The surface covered by the binder combined strands, loops and a little helix, with charged and aromatic side chains close together. It belonged to a Par3/HAL N-terminal domain-containing protein from Oxymonadida, possibly a single domain of it, and the binder was an antibody Fv. Every structure and outcome described here was computed, not measured.

Target sequence: MKVFVHVRHKVIQVQCGPATQKIRWLADVGVARFDSKNGVDLGVPKGIKRDNGEHLDMQALIRDFVQQDEHVWVCFKDDDQTISQ

Starting design: VH: QVQLVQSGAEVKKPGASVKVSCRASGYITRTDAISWVRQAPGQGLEWMGWIELNGRVRDYSQKLQGRVTMTTDTSTNTVYMELRTLQSDDTAVYYCARQNNYGVSTNGDQALDVWGQGTTVTVSS VL: DVVMTQSPLSLPVTLGQPASISCRSSQSLYYSGGYTFLNWFQQGPGQSPRRLIYKASNRDSGVPDRFSGSGSGTDFTLKISRVEAEDVGVYYCMQHLLSPFTFGGGTKVEIK

Numbering runs sequentially along each chain, and binder residues are marked heavy or light. Initially, heavy CDR-H1 formed backbone hydrogen bonds with the target's Gln81 and Ile83. The target's His9 lay against heavy Thr31, Ala33, Trp50 and Gln99, while its Arg8, Lys10 and Asp78 formed salt bridges with heavy Glu52, Asp59 and Arg56, respectively. Light CDR-L1 covered the target's His6, His71 and Trp73. Each variant was made from the template, the best design so far, and compared with it.

The first variant combined heavy Leu53→Arg with light Gly33→Pro, and predicted binding was weaker. The original residues had only brushed the target's Ile83 and Asp51, respectively. No reliable pose emerged, so neither the added charge nor the stiffened loop could be blamed.

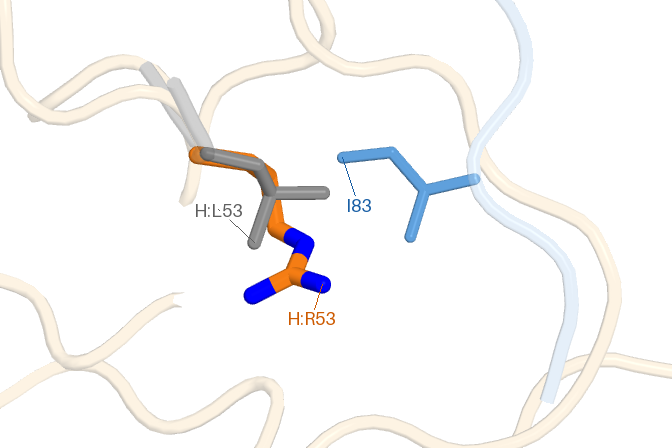
Heavy Leu53→Arg near the target's Ile83, with the old side chain gray, the new one orange and target residues blue. In every panel, a dashed line is a polar contact in that particular model; the text follows the consensus of the predictions, so the two can differ.

Heavy Tyr27→Phe and Thr31→Leu, both in CDR-H1, left expected affinity about the same. The phenylalanine lost the tyrosine's contact with the target's Thr82. The leucine leaned on the target's Asp79 instead of Arg8 but kept the hydrogen bond to His9, which came from the backbone and so needed no particular side chain. The starting design remained the template.

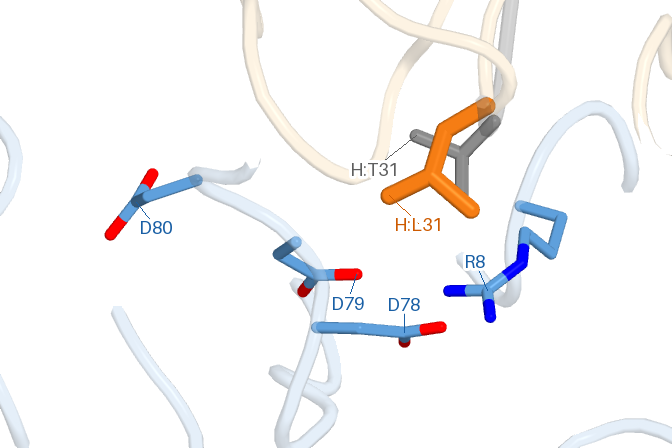
Heavy Thr31→Leu with the target's Arg8, Asp78, Asp79 and Asp80.

With heavy Trp50→Asn and light Tyr31→Thr, the design scored about level with the template and was not kept. The edits removed rings that had rested on the target's His9 and Phe34, and on His71 and Trp73, respectively. The pose was uncertain, making this poor evidence that either ring was dispensable.

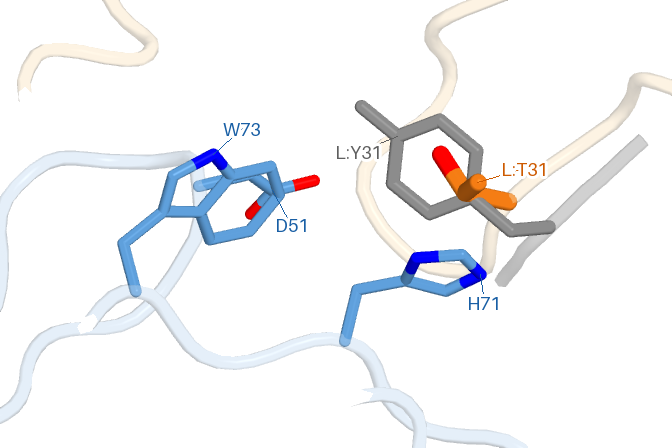
Light Tyr31→Thr, laid onto the earlier design's pose, with the target's Asp51, His71 and Trp73.

Heavy Arg56→Lys and Asn100→Lys made predicted binding much stronger, and this variant became the template. The contacts did not explain the gain. In CDR-H2, the salt bridge to the target's Asp78 dwindled to a light touch, and in CDR-H3, heavy position 100 lost its backbone hydrogen bond to the target's His9. Heavy Thr31 did gain contact with Asp78.

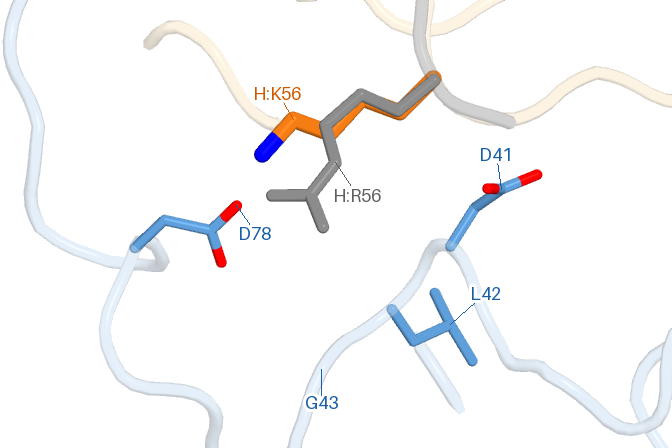
Heavy Arg56→Lys with the target's Asp41, Leu42, Gly43 and Asp78.

Pairing heavy Thr29→Ser with the reversal Lys56→Arg left the modelled interface about as good as before, and the template stood. The serine hydrogen-bonded to the backbone of the target's Gln81, which the threonine had only grazed, and the arginine restored the bridge to Asp78. This hinted that heavy Lys100 had supplied the earlier gain, although the serine could have masked a cost.

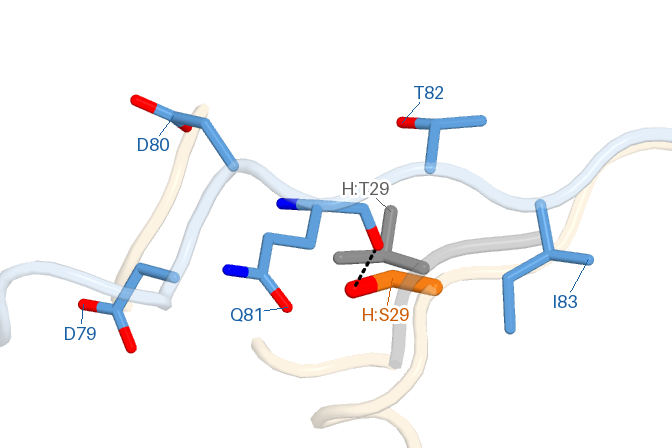
Heavy Thr29→Ser beside the target's Asp79, Asp80, Gln81, Thr82 and Ile83.

The modelled interface deteriorated sharply with heavy Tyr27→Val and Trp50→Gly. The tyrosine had lain against the target's Thr82 and the tryptophan against His9. Losing both broad rings may have removed too much contact surface, but the variant could not be placed reliably enough to tell.

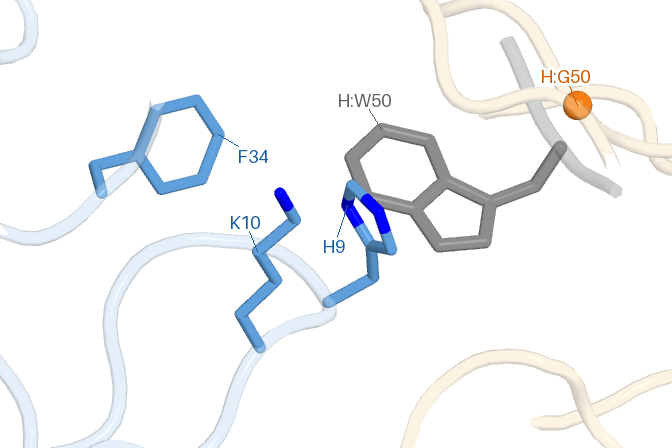
Heavy Trp50→Gly with the target's His9, Lys10 and Phe34.

Heavy Asp59→Glu together with Gly103→Met was expected to enhance affinity, and both edits were carried forward. The longer acid preserved the salt bridge to the target's Lys10. In CDR-H3, the glycine had offered a backbone hydrogen bond to the target's Lys49, whereas the methionine settled against Lys49, Cys75 and Asp79. Its flexible, nonpolar chain plausibly filled unused space, though it was not tested alone. Heavy Lys56 also formed a bridge to the target's Asp78.

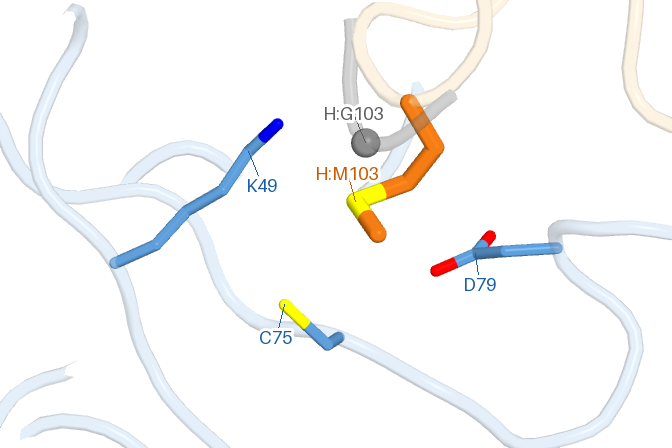
Heavy Gly103→Met with the target's Lys49, Cys75 and Asp79.

A variant with light Leu98→Tyr and Ser99→Asp, both in CDR-L3, scored below the template. Like the leucine, the tyrosine skimmed the target's Gln13, and it just reached Phe4. The aspartate approached the target's Lys10, where the serine had made no lasting contact. Its charge may have been poorly compensated, since heavy Glu59 already paired with that lysine.

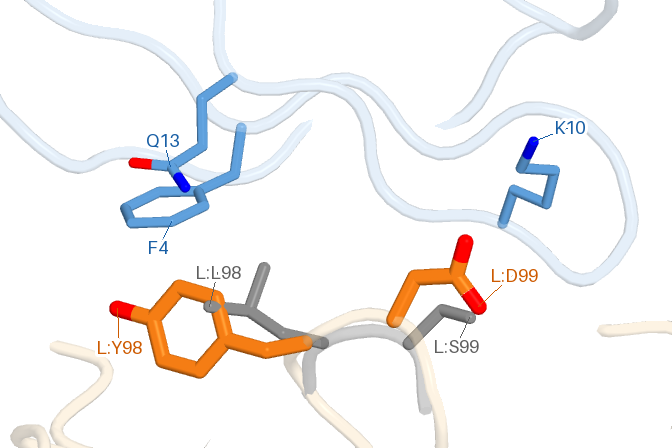
Light Leu98→Tyr and Ser99→Asp with the target's Phe4, Lys10 and Gln13.

When light Ser99→Asp was combined with light Leu97→Gly, predicted binding was much weaker. The aspartate now formed a salt bridge with the target's Lys10, but the glycine lost the leucine's slight contacts with Val11 and His71 and may have loosened the loop. The aspartate was common to both setbacks, which made it suspect despite its new ion pair.

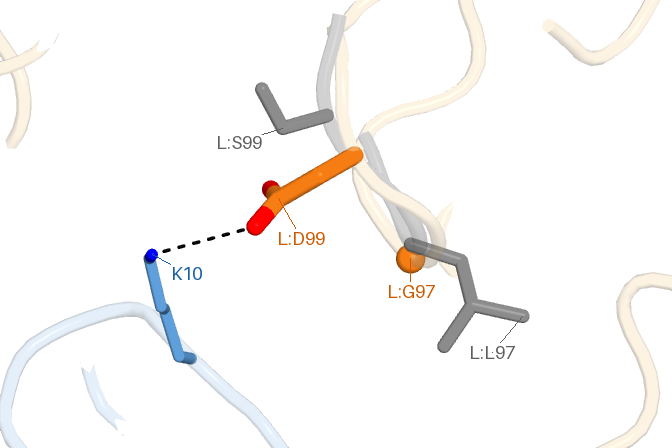
Light Leu97→Gly and Ser99→Asp near the target's Lys10, with the old binder laid onto the new pose.

Heavy Arg30→Pro and Asn101→Arg, with light Tyr31→Trp and Leu98→Ile, were expected to reduce affinity greatly. Proline, which lacks an amide hydrogen, lost the backbone bond to the target's Gln81. The new arginine turned a hydrogen bond with the target's Asp79 into a salt bridge and bonded to the Val74 backbone, but lay near the like charge of Arg8. The tryptophan reached the target's His71, and the isoleucine changed little. The lost bond and the repulsion were both plausible costs.

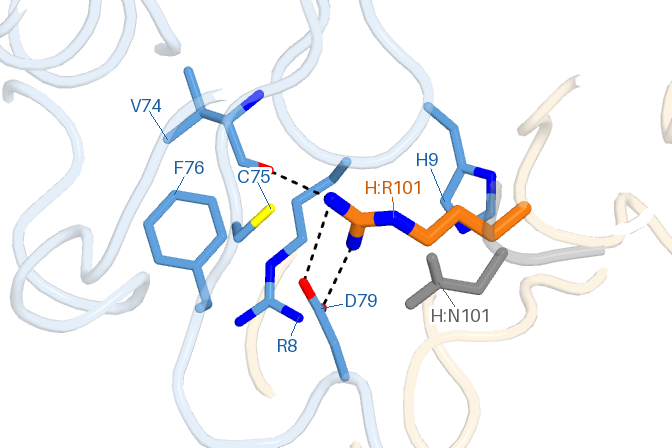
Heavy Asn101→Arg with the target's Arg8, His9, Val74, Cys75, Phe76 and Asp79.

A design carrying heavy Tyr27→Ser, Asp32→Trp, Glu52→Tyr and Asn101→Tyr scored far below the template. It removed the ring beside the target's Thr82 and replaced small polar neighbours of His9, Arg8 and Asp79 with bulky aromatics. Crowding and loss of the Arg8 salt bridge were possible causes, but there was no dependable pose to confirm them.

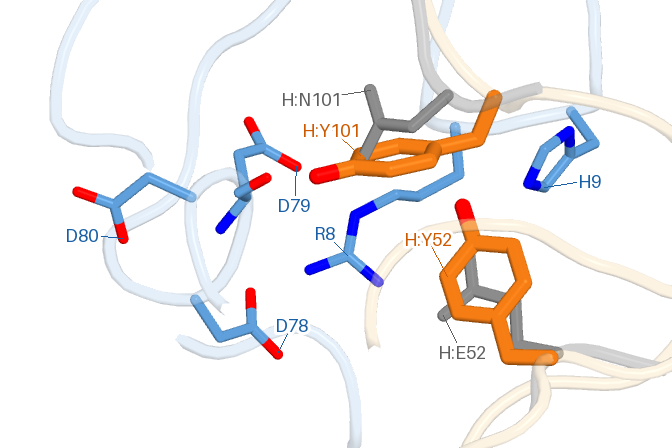
Heavy Asn101→Tyr and Glu52→Tyr, laid onto the earlier design's pose, with the target's Arg8, His9, Asp78, Asp79 and Asp80.

With heavy Thr29→Tyr, Asp32→His, Asn101→His and Thr106→His, the modelled interface deteriorated markedly. The tyrosine spread over the target's Asp80, Gln81 and Thr82, heavy His101 kept the hydrogen bond to Asp79, and the other histidines made only glancing contacts. Heavy Thr31 lost touch with the target's Asp78, but the contacts offered little to account for so large a decline.

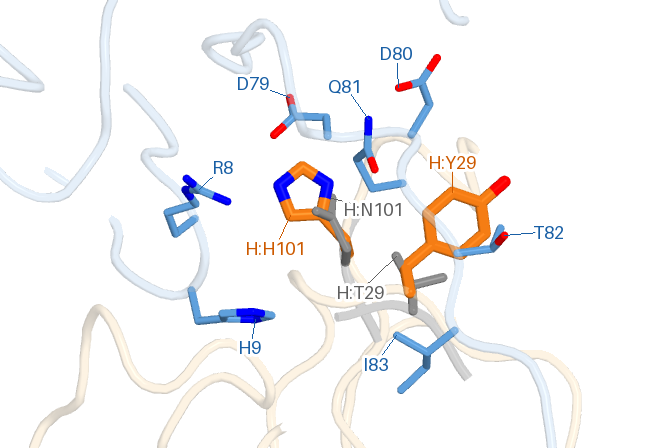
Heavy Thr29→Tyr and Asn101→His with the target's Arg8, His9 and Asp79 through Ile83.

Heavy Thr29→Ser was next joined by light Tyr31→Ala, Ser32→His and Leu98→Tyr. Predicted binding was stronger, and all of these edits entered the template. Light positions 31 and 32 had lacked lasting contacts in the preceding template. Now the alanine met the target's His71, while the histidine hydrogen-bonded to Gln67, lay against Glu70 and paired its backbone with Asp69. The smaller alanine perhaps let CDR-L1 draw closer. Heavy Ser29 again bonded to the target's Gln81 backbone, and light Tyr98 rested on Phe4, though no edit could be credited alone.

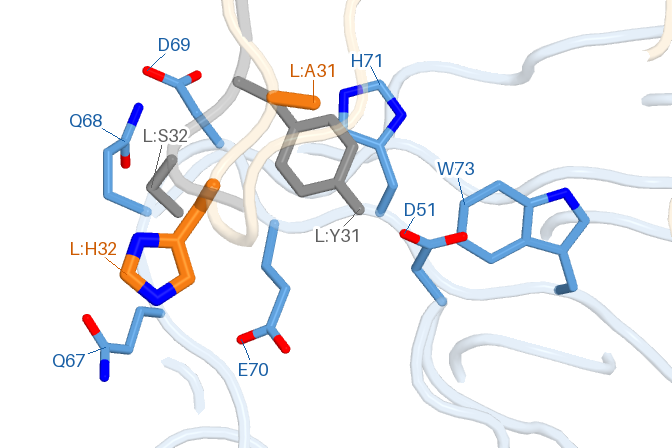
Light Ser32→His and Tyr31→Ala with the target's Asp51, Gln67 through His71, and Trp73.

Heavy Glu52→Leu plus light Phe37→Tyr was expected to reduce affinity considerably. The leucine still touched the target's Arg8 but could not form a salt bridge, and heavy Thr31 lost its bond to His9. The tyrosine left the target's His6 and His71 for Trp73 and a hydrogen bond with Asp51, while heavy Tyr102 lost its bond to the Asp51 backbone. Either edit could have unsettled a useful polar network.

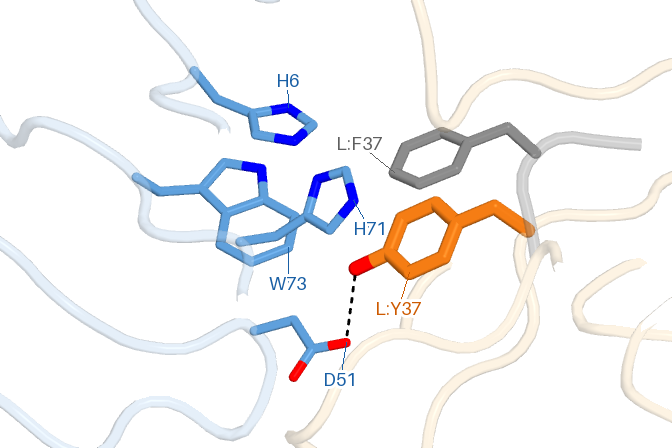
Light Phe37→Tyr with the target's His6, Asp51, His71 and Trp73.

Predicted binding was far weaker with heavy Tyr27→His, Trp50→Leu, Lys56→Arg and Tyr102→Met. The methionine kept contact with the target's Trp73 but lost the tyrosine's hydrogen bonds to Asp51, a likely cost. The histidine traded packing against the target's Thr82 and Ser84 for a hydrogen bond to Ser84, and the leucine offered His9 a smaller surface. The arginine bridged to the target's Asp78 while nearing Arg8, although an earlier variant had tolerated it.

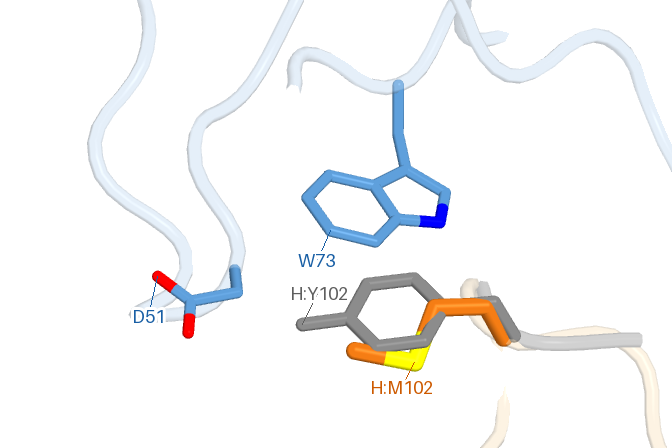
Heavy Tyr102→Met with the target's Asp51 and Trp73.

Heavy Thr31→His and Lys56→His put the design far below the template in predicted affinity. Heavy His31 kept the backbone bond to the target's His9 but lost the threonine's contacts with Arg8 and Asp78, and heavy His56 merely grazed Asp41. Heavy Asn101 also lost its bond to the target's Asp79. Since leucine had been tolerated at heavy position 31, bulk alone seemed an insufficient explanation.

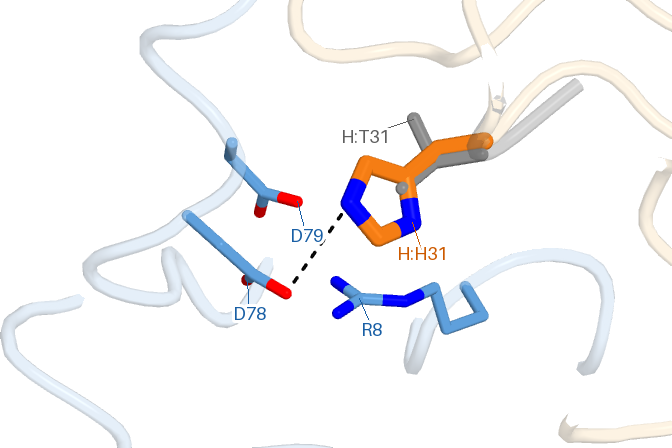
Heavy Thr31→His with the target's Arg8, Asp78 and Asp79.

The modelled interface deteriorated greatly under heavy Glu52→Tyr and light Tyr35→Thr. The new tyrosine offered the target's Arg8 a neutral hydrogen bond in place of the salt bridge. The threonine gained hydrogen bonds to the target's Asp51, which light Tyr35 had simply lain against, but heavy Tyr102 lost its own. As with heavy Leu52, the bond from heavy Thr31 to the target's His9 vanished, suggesting that the glutamate helped organize this region.

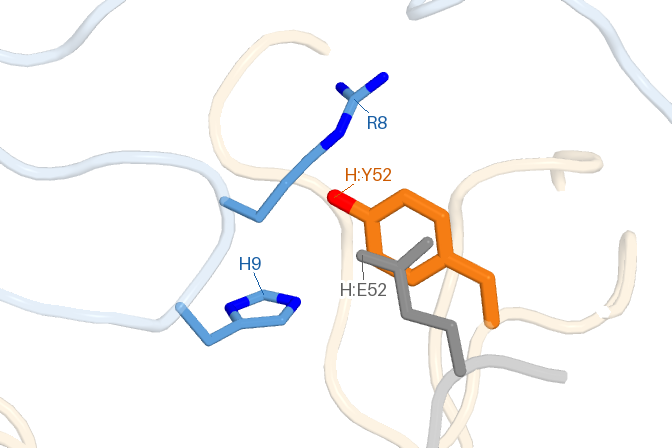
Heavy Glu52→Tyr with the target's Arg8 and His9.

Heavy Lys56→Gln with Val57→Ala was expected to reduce affinity. The glutamine, like the lysine, touched the target only lightly, but brought no positive charge to Asp41 and Asp78. The alanine retained the valine's contact with the target's Phe34 but fell short of Leu42, probably leaving this hydrophobic patch less well covered.

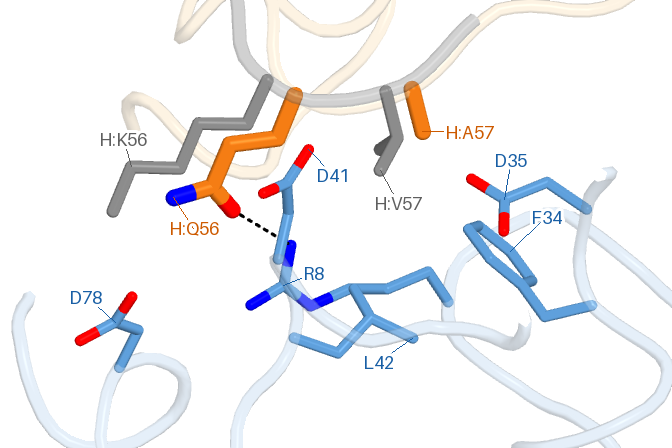
Heavy Val57→Ala and Lys56→Gln with the target's Arg8, Phe34, Asp35, Asp41, Leu42 and Asp78.

The best design overall carried heavy Thr29→Ser, Arg56→Lys, Asp59→Glu, Asn100→Lys and Gly103→Met, with light Tyr31→Ala, Ser32→His and Leu98→Tyr. It scored far above the starting design, and its interface was predicted with confidence.

Final design: VH: QVQLVQSGAEVKKPGASVKVSCRASGYISRTDAISWVRQAPGQGLEWMGWIELNGKVREYSQKLQGRVTMTTDTSTNTVYMELRTLQSDDTAVYYCARQKNYMVSTNGDQALDVWGQGTTVTVSS VL: DVVMTQSPLSLPVTLGQPASISCRSSQSLYAHGGYTFLNWFQQGPGQSPRRLIYKASNRDSGVPDRFSGSGSGTDFTLKISRVEAEDVGVYYCMQHLYSPFTFGGGTKVEIK

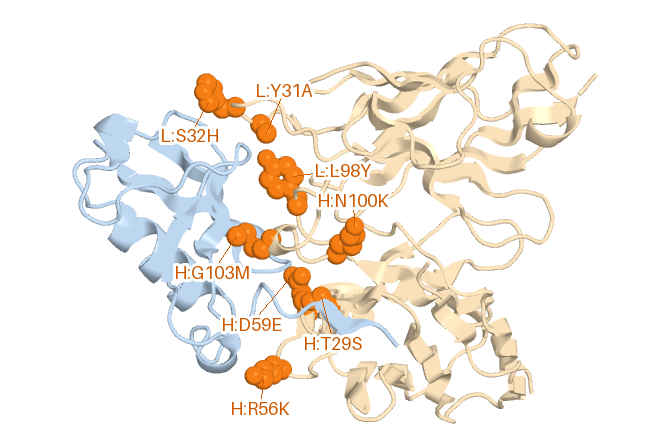
The whole final complex, with the target pale blue, the binder pale orange and side chains that differ from the start as orange spheres.

Although the edits always came in groups, the predictions favored a recognizable pattern. At the target's Arg8 and His9, they favored an acid at heavy position 52, supported by Thr31 and the broad ring of Trp50. Along the target's Gln81 to Gln85, they favored CDR-H1 backbone hydrogen bonding, flanked by heavy Tyr27 and a small Ser29. In CDR-H3, the preferred set was Lys100, whose role remained unexplained, a compact polar Asn101 for the target's Asp79, flexible Met103 for Lys49 and Cys75, and Tyr102, with a ring for Trp73 and a hydroxyl suited to Asp51. Heavy Val57 covered the target's Phe34 and Leu42, heavy position 56 accepted either lysine or arginine, and heavy Glu59 faced the target's Lys10. On the light chain, small Ala31 and polar His32 suited the target's Gln67 to His71, while Phe37, Leu97 and Tyr98 covered its His6, Val11 and Phe4.

The predictions disfavored variants that neutralized heavy Glu52, put proline at heavy position 30 or a larger residue at 101, trimmed heavy Val57 or light Leu97, or added an acid at light position 99. New salt bridges and hydrogen bonds often accompanied weaker predicted binding, so the modelling favored extending the interface while keeping its central contacts intact.